Designing an antibody Fv against a Uhrbacteria nucleotidyl transferase domain

A protein surface that mixes acids, bases and exposed hydrocarbon is awkward to bind. Charged groups give up water when they are covered and need partners in return, while the nonpolar side chains between them call for a close fit. This was the problem posed by a site on the polymerase nucleotidyl transferase domain-containing protein from Candidatus Uhrbacteria.

The target sequence, which may be one domain of the protein, was: MDRTTVNLQPIIEEYVGDLSRTIAIDGIFLFGSYARGDVRKDSDVDLIVLSEDFSDMNFIERMILLSRARGKGMLEFPADIIGYTPEEFADIEKDSVIMRQAKKEGRFVWKRNNNGA

The starting antibody Fv was: VH: DVQLQESGPSLVKPSQTLSLTCSVTGDSVTKQAWSWIRKFPGNRLEYMGYVNPSGYTVYNPSLKSRISITRDTSKNQYYLDLNSVTTEDTATYYCANRGGEYWGQGTLVTVSA VL: DIVLTQSPATLSVTPGNSVSLSCRASQSVLIFLHWYQQKSHESPRLLIKAISERMSGIPSRFSGSGSGTDFTLSINSVETEDFGMYFCQQSLEIPFTFGGGTKLEIK

All structures and effects on binding were computed by prediction, and none was measured. Residues are numbered sequentially along each chain, without an antibody numbering scheme. Binder residues carry VH or VL, and those without a chain label belong to the target. A script chose the replacements and made each mutant from the best design so far, called the parent.

In the starting model, VH faced the acidic E52, D53 and D56 and reached across to A24 and R112. VL lay against the helix bearing E61, I64, L65 and R68, with its CDR-L3 loop beside R21 and T22.

The first mutant, VL F32->V, had sharply reduced predicted binding. In the parent, this CDR-L1 ring rested against M57, E61 and L65. Valine is also hydrophobic but much shorter, and probably could not span that patch. The mutant could not be placed reliably on the target, so its contacts were unknown.

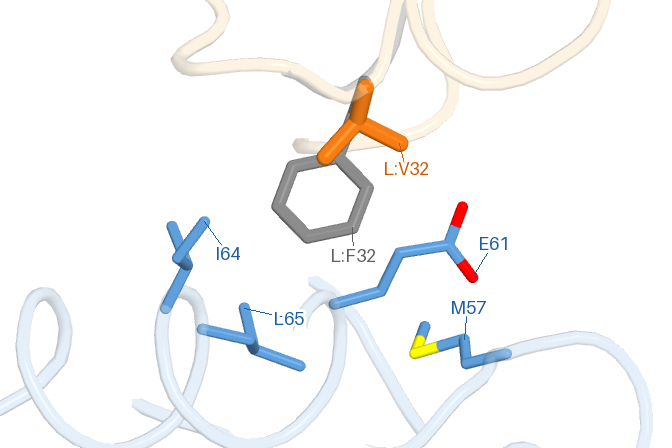
VL F32->V is overlaid on the parent's pose near M57, E61, I64 and L65, with the old side chain gray, the new one orange and target residues blue. These views use one predicted model apiece and draw its polar contacts as dashes; the description keeps to bonds found in a majority of the models.

VH R98->Y + VL L92->M + VL E93->W was expected to hurt badly. VH R98 in CDR-H3 had formed salt bridges with D53 and D56 and a hydrogen bond to the T22 backbone. In CDR-L3, the VL L92 backbone had bonded to T22, while VL E93 only grazed R21 and T22. No dependable pose emerged. Losing the positive charge was a plausible cause, though the other replacements could have contributed.

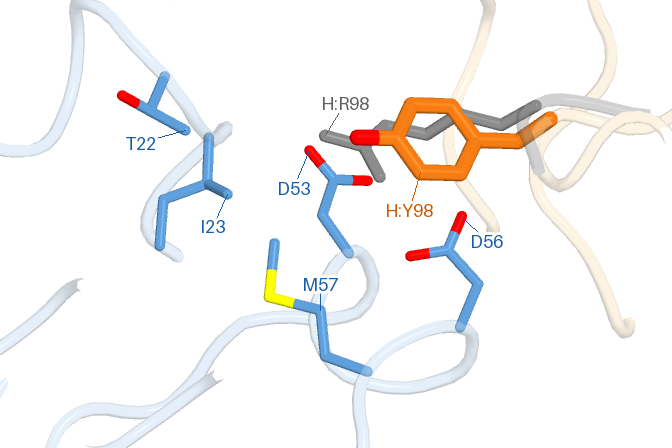
VH R98->Y is overlaid on the parent's pose beside T22, D53 and D56.

VH R98->Y alone also greatly reduced predicted binding and left the pose uncertain. This replacement was therefore enough to do the damage. Tyrosine can donate a hydrogen bond, but its neutral ring cannot replace salt bridges to D53 and D56, which suggested that this spot needed a cation.

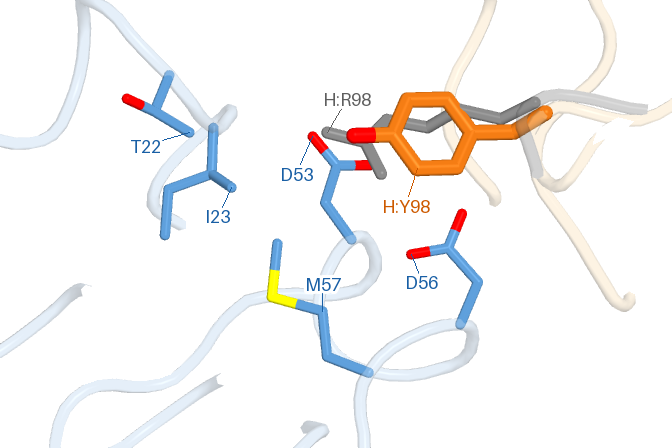
The single replacement VH R98->Y is shown on the parent's pose with T22, I23, D53, D56 and M57.

With VL I94->R, predicted binding improved. The CDR-L3 isoleucine had leaned on R21 and T22. Arginine kept the main-chain hydrogen bond with R21 and added a bond to the S20 backbone, so a long polar donor may have suited this helix end better than a branched hydrocarbon. Elsewhere, VH N52 gained a hydrogen bond to D53, while those from VH S54 to R112 and from VH R98 and VL L92 to T22 disappeared. This mutant became the parent.

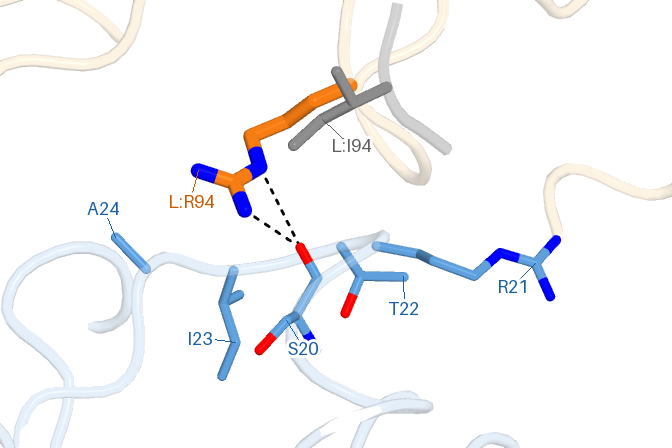
VL I94->R is shown beside the target stretch from S20 to A24.

VH K31->P + VL L30->F + VL K49->A brought a steep fall in predicted binding. VH K31 in CDR-H1 had hardly reached E87, but VL L30 in CDR-L1 had lain against I64 and R68, and the framework residue VL K49 had bonded to the D56 backbone. Without a trustworthy model of the complex, the effects of a stiffer loop, a bulkier side chain and a missing amine could not be separated.

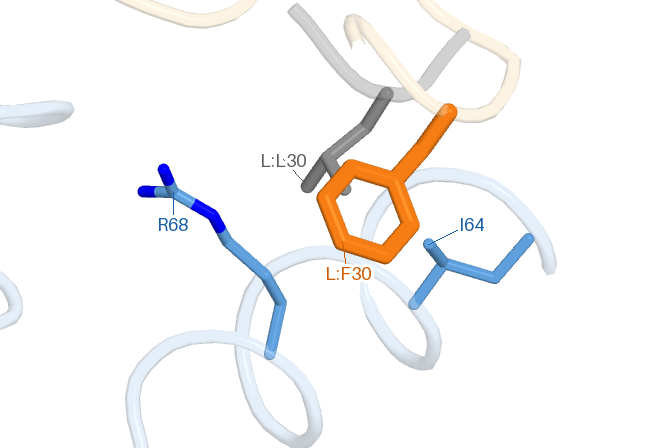
VL L30->F is shown next to I64 and R68.

VH N52->R was expected to hurt. The CDR-H2 asparagine had touched E52 and hydrogen-bonded to D53. Arginine reached A24 and formed salt bridges with D26, E52 and D53, but it also came close to the positive R112. Repulsion or the cost of burying charge may have offset the new pairings in this parent, though the contacts alone did not explain the loss.

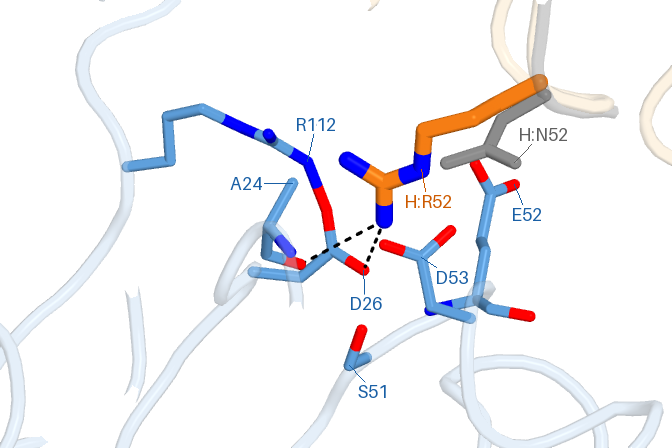
VH N52->R is shown among A24, D26, E52, D53 and R112.

For VH N52->D + VH Y56->S + VH T57->V + VH G99->L, predicted binding was much reduced, and no clear pose was found. Aspartate put a negative charge where VH N52 had met E52 and D53, and serine removed a ring that had covered A24, R112 and G116. Leucine added bulk where the VH G99 backbone had bonded to D56. Any of these could have mattered, whereas VH T57 had made no consistent contact.

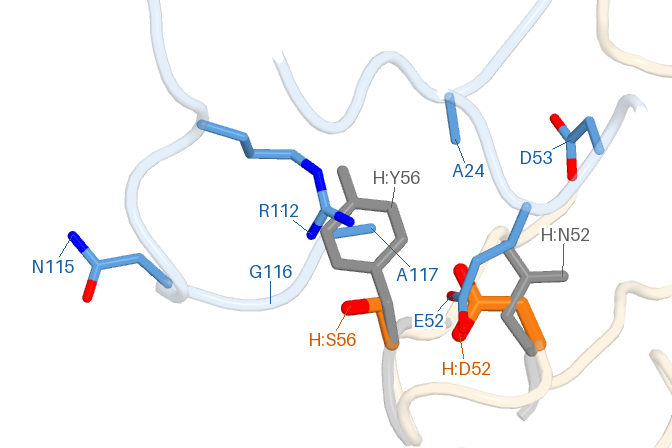
VH Y56->S and VH N52->D are overlaid on the parent's pose near A24, E52, D53, R112 and G116.

VH N52->R + VL L30->D + VL S91->T + VL L92->A improved predicted binding. VH R52 again paired with D26, E52 and D53 near R112, and now also bonded to the A24 backbone. VL D30 kept leucine's contacts with I64 and R68 and added a salt bridge to R68. VL T91 just brushed T22, VL A92 traded packing against T22 for a backbone hydrogen bond, and the VL S28 backbone gained a bond to R68. Since VH N52->R alone had hurt, the VL replacements as a group made the difference, perhaps partly through the new charge pair. All four replacements were carried forward.

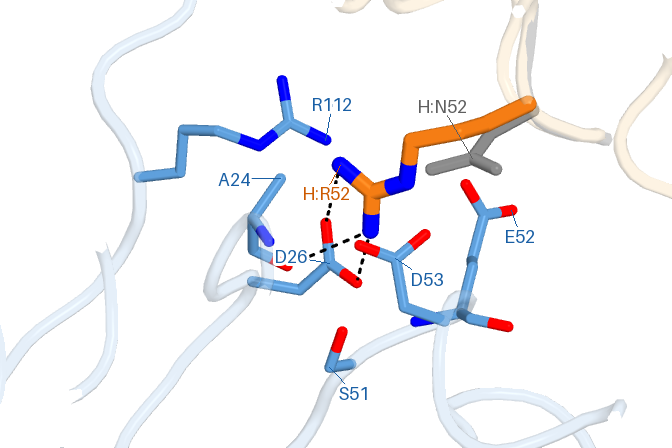
VH N52->R is shown with A24, D26, S51, E52, D53 and R112.

Predicted binding was reduced by VH S54->R + VL S28->R + VL K49->H + VL R94->K. VH R54 exchanged serine's side-chain hydrogen bond to E52 for a salt bridge, and VL R28 and VL K94 preserved their predecessors' contacts. VL H49 hydrogen-bonded to E61 but lost lysine's salt bridge there and its bond to the D56 backbone. A shorter, mostly neutral histidine may have been the weak point, although VH R52 also lost its bond to A24.

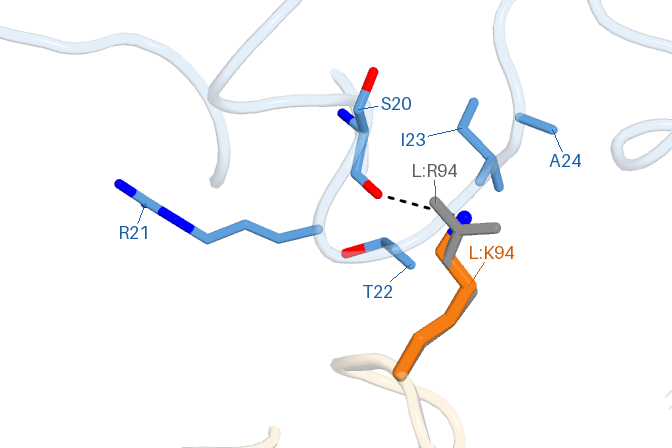
VL R94->K is shown alongside S20, R21 and T22.

The mutant VH K31->G + VH Y56->W + VL V29->W + VL A92->L was expected to hurt. VH position 31 stayed clear of the target, and VH W56 kept tyrosine's contact with R112 but lost A24. VL W29 and VL L92 both pressed against R68, which lost its hydrogen bond with VL S28 and a salt bridge with VL E93. Nonpolar bulk may have been a poor substitute for those polar partners.

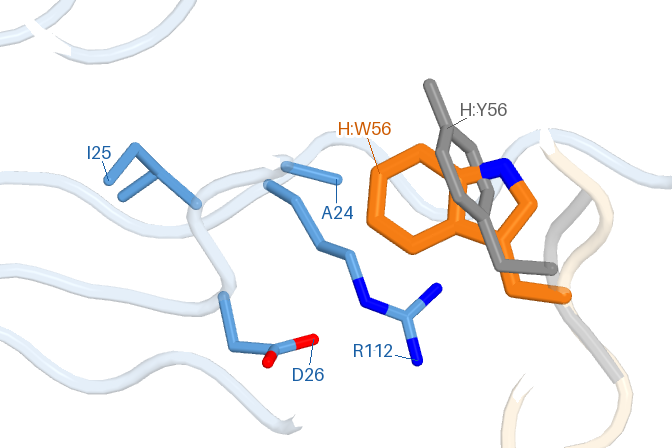
VH Y56->W is shown near A24, I25, D26 and R112.

VH Y56->F + VL E53->Q + VL A92->S + VL R94->G strongly reduced predicted binding, leaving no reliable placement. Glycine removed the VL R94 side chain that had reached S20 and T22, and may have loosened CDR-L3. The other replacements looked milder: a hydroxyl removed near A24 and R112, a like charge neutralized near E61, and a hydroxyl added near T22. None was tested alone.

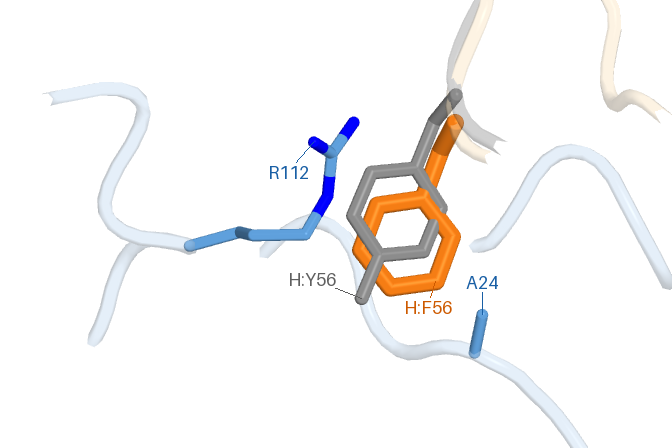
VH Y56->F is overlaid on the parent's pose beside A24 and R112.

VH R98->K left predicted binding essentially unchanged. Lysine kept the salt bridge with D56 and still lay against D53, but gave up arginine's salt bridge to D53 and its bond to that residue's backbone. Set beside the tyrosine result, this suggested that a flexible cation mattered more than arginine's particular bonds. The parent was retained.

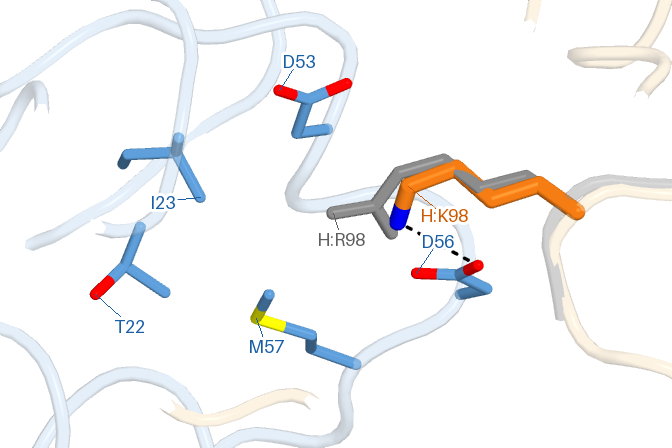
VH R98->K is shown near T22, D53 and D56.

With VH Y50->D + VH G99->A + VL T91->D, predicted binding dropped heavily and the pose was unresolved. VH Y50 in CDR-H2 had both rested on D53 and hydrogen-bonded to it, so aspartate probably replaced a good partner with a repulsive one. The mutant also added a methyl group where VH G99 had bonded to D56, and a charge where VL T91 had skimmed T22.

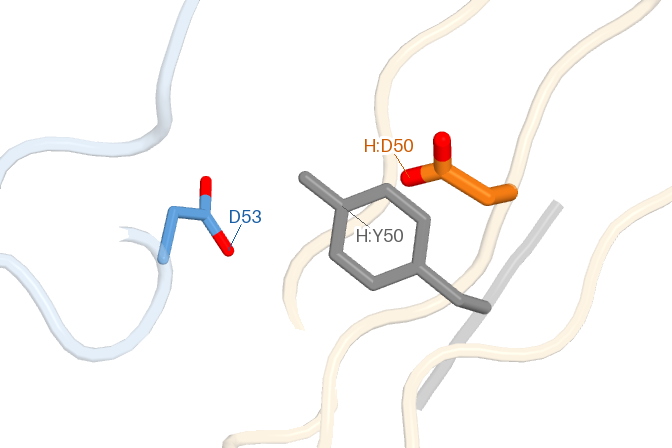
VH Y50->D is shown with D53.

VH V58->I + VH R98->K + VL I51->A was expected to help. The contacts offered little explanation. VH I58, like valine, scarcely met A24, VL position 51 in CDR-L2 had no lasting contact before or after, and VH K98 behaved as it had alone. VL A50 took over a contact with E61 from VL I31, and VH G99 lost its bond to D56. A subtle adjustment of the loops was one possibility. This mutant became the parent.

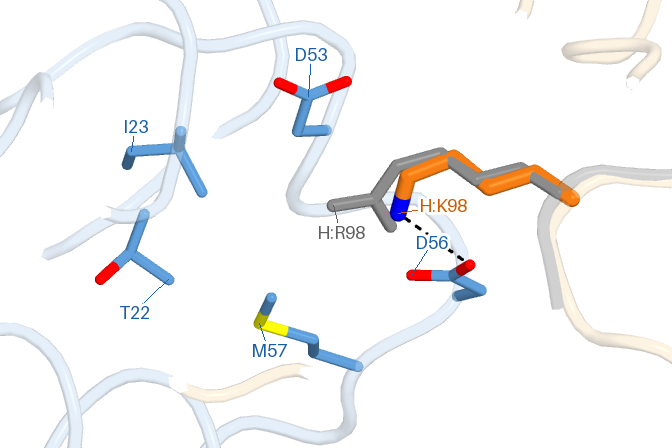
VH R98->K is shown among T22, I23, D53, D56 and M57.

After VH G99->P, predicted binding was about the same. Proline settled against D56, which glycine had only grazed in this parent, but the VH R52 bond to A24 and the VL A50 contact with E61 were lost. The gain and losses may have cancelled, and the replacement was not kept.

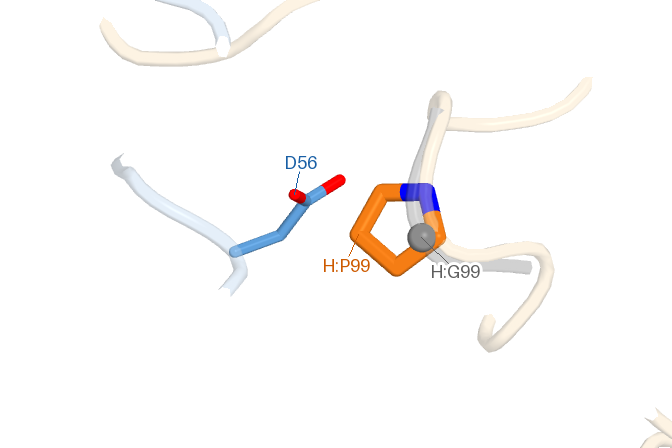
VH G99->P is shown next to D56.

VH R52->K + VL S28->Y + VL I31->H + VL A92->D was expected to hurt severely. Lysine kept the charge of VH R52 but lacked the broad guanidinium group that had helped link A24, D26, E52 and D53. The VL replacements altered positions that had met R68, I64 and T22, respectively. With both chains changed and no convincing pose, the cause remained open.

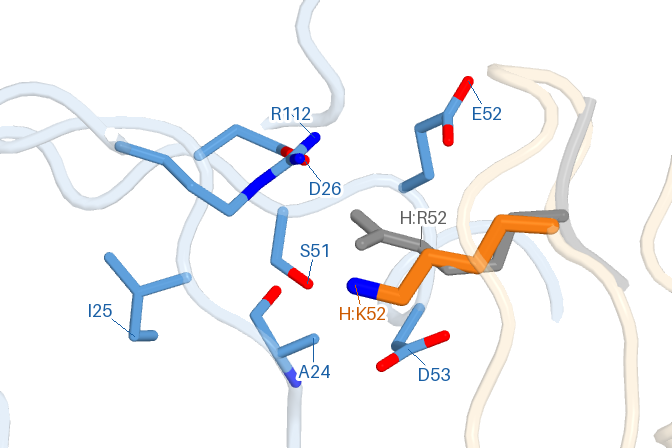
VH R52->K is overlaid on the parent's pose among A24, D26, E52, D53 and R112.

VH R52->H + VH S54->Y + VL D30->H + VL A92->Q greatly reduced predicted binding. The Fv adopted a different pose. VH H52 left the acidic cluster and lay loosely near F31 and D80, while VH Y54 left E52 for F31, I98, M99, A102 and E105. VL H30 moved from I64 and R68 to E76, and VL Q92 from T22 to L75 and P78. Removing charge pairs from both chains may have undermined the original arrangement.

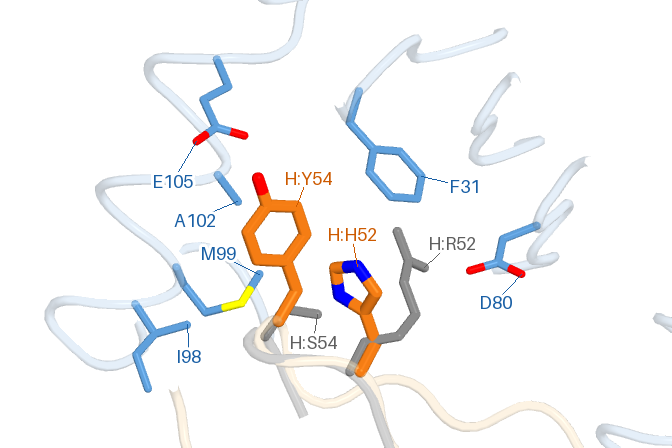
VH S54->Y and VH R52->H are shown near F31, D80, I98, M99, A102 and E105, with the parent laid onto the mutant's pose.

The best design overall was the one produced by VH V58->I + VH R98->K + VL I51->A. It also inherited VL I94->R and VH N52->R + VL L30->D + VL S91->T + VL L92->A. Its predicted binding was greatly improved over the start, and its interface was modelled with confidence.

Its sequence was: VH: DVQLQESGPSLVKPSQTLSLTCSVTGDSVTKQAWSWIRKFPGNRLEYMGYVRPSGYTIYNPSLKSRISITRDTSKNQYYLDLNSVTTEDTATYYCANKGGEYWGQGTLVTVSA VL: DIVLTQSPATLSVTPGNSVSLSCRASQSVDIFLHWYQQKSHESPRLLIKAASERMSGIPSRFSGSGSGTDFTLSINSVETEDFGMYFCQQTAERPFTFGGGTKLEIK

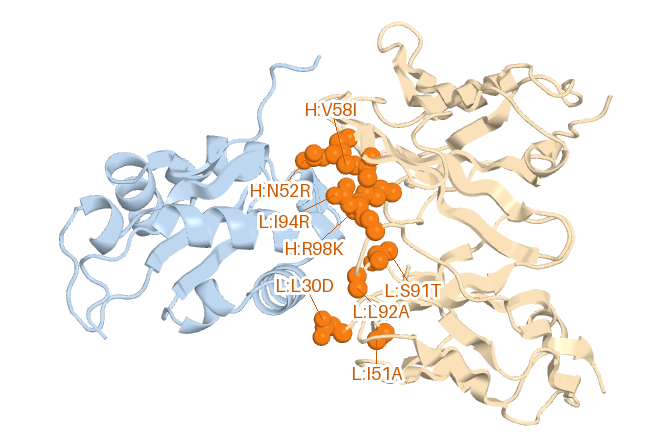
The whole final complex is shown with the target pale blue, the binder pale orange and side chains that differ from the start as orange spheres.

On the acidic side of this target, the predictions favored cations and hydrogen-bond donors. VH position 98 accepted lysine or arginine beside D53 and D56, while the hydroxyls of VH Y50 and VH S54 met D53 and E52. The VH Y56 ring covered A24 and R112. Arginine at VH position 52 linked D26, E52 and D53, but was favored only together with the accompanying VL replacements.

Along the helix, the favored design had an aromatic VL F32 against E61, I64 and L65, a positive VL K49 opposite E61, and acidic VL D30 and VL E93 around R68. A small VL A92 bonded through its backbone to T22, and the long donor VL R94 reached the S20 backbone. The clearest things to avoid were shrinking VL F32 to valine and exchanging the VH position 98 cation for tyrosine. Less directly, the combined mutants argued against acids facing E52 and D53, against nonpolar bulk that displaced the polar partners of R68, and against stripping the long basic side chains from VL positions 49 and 94.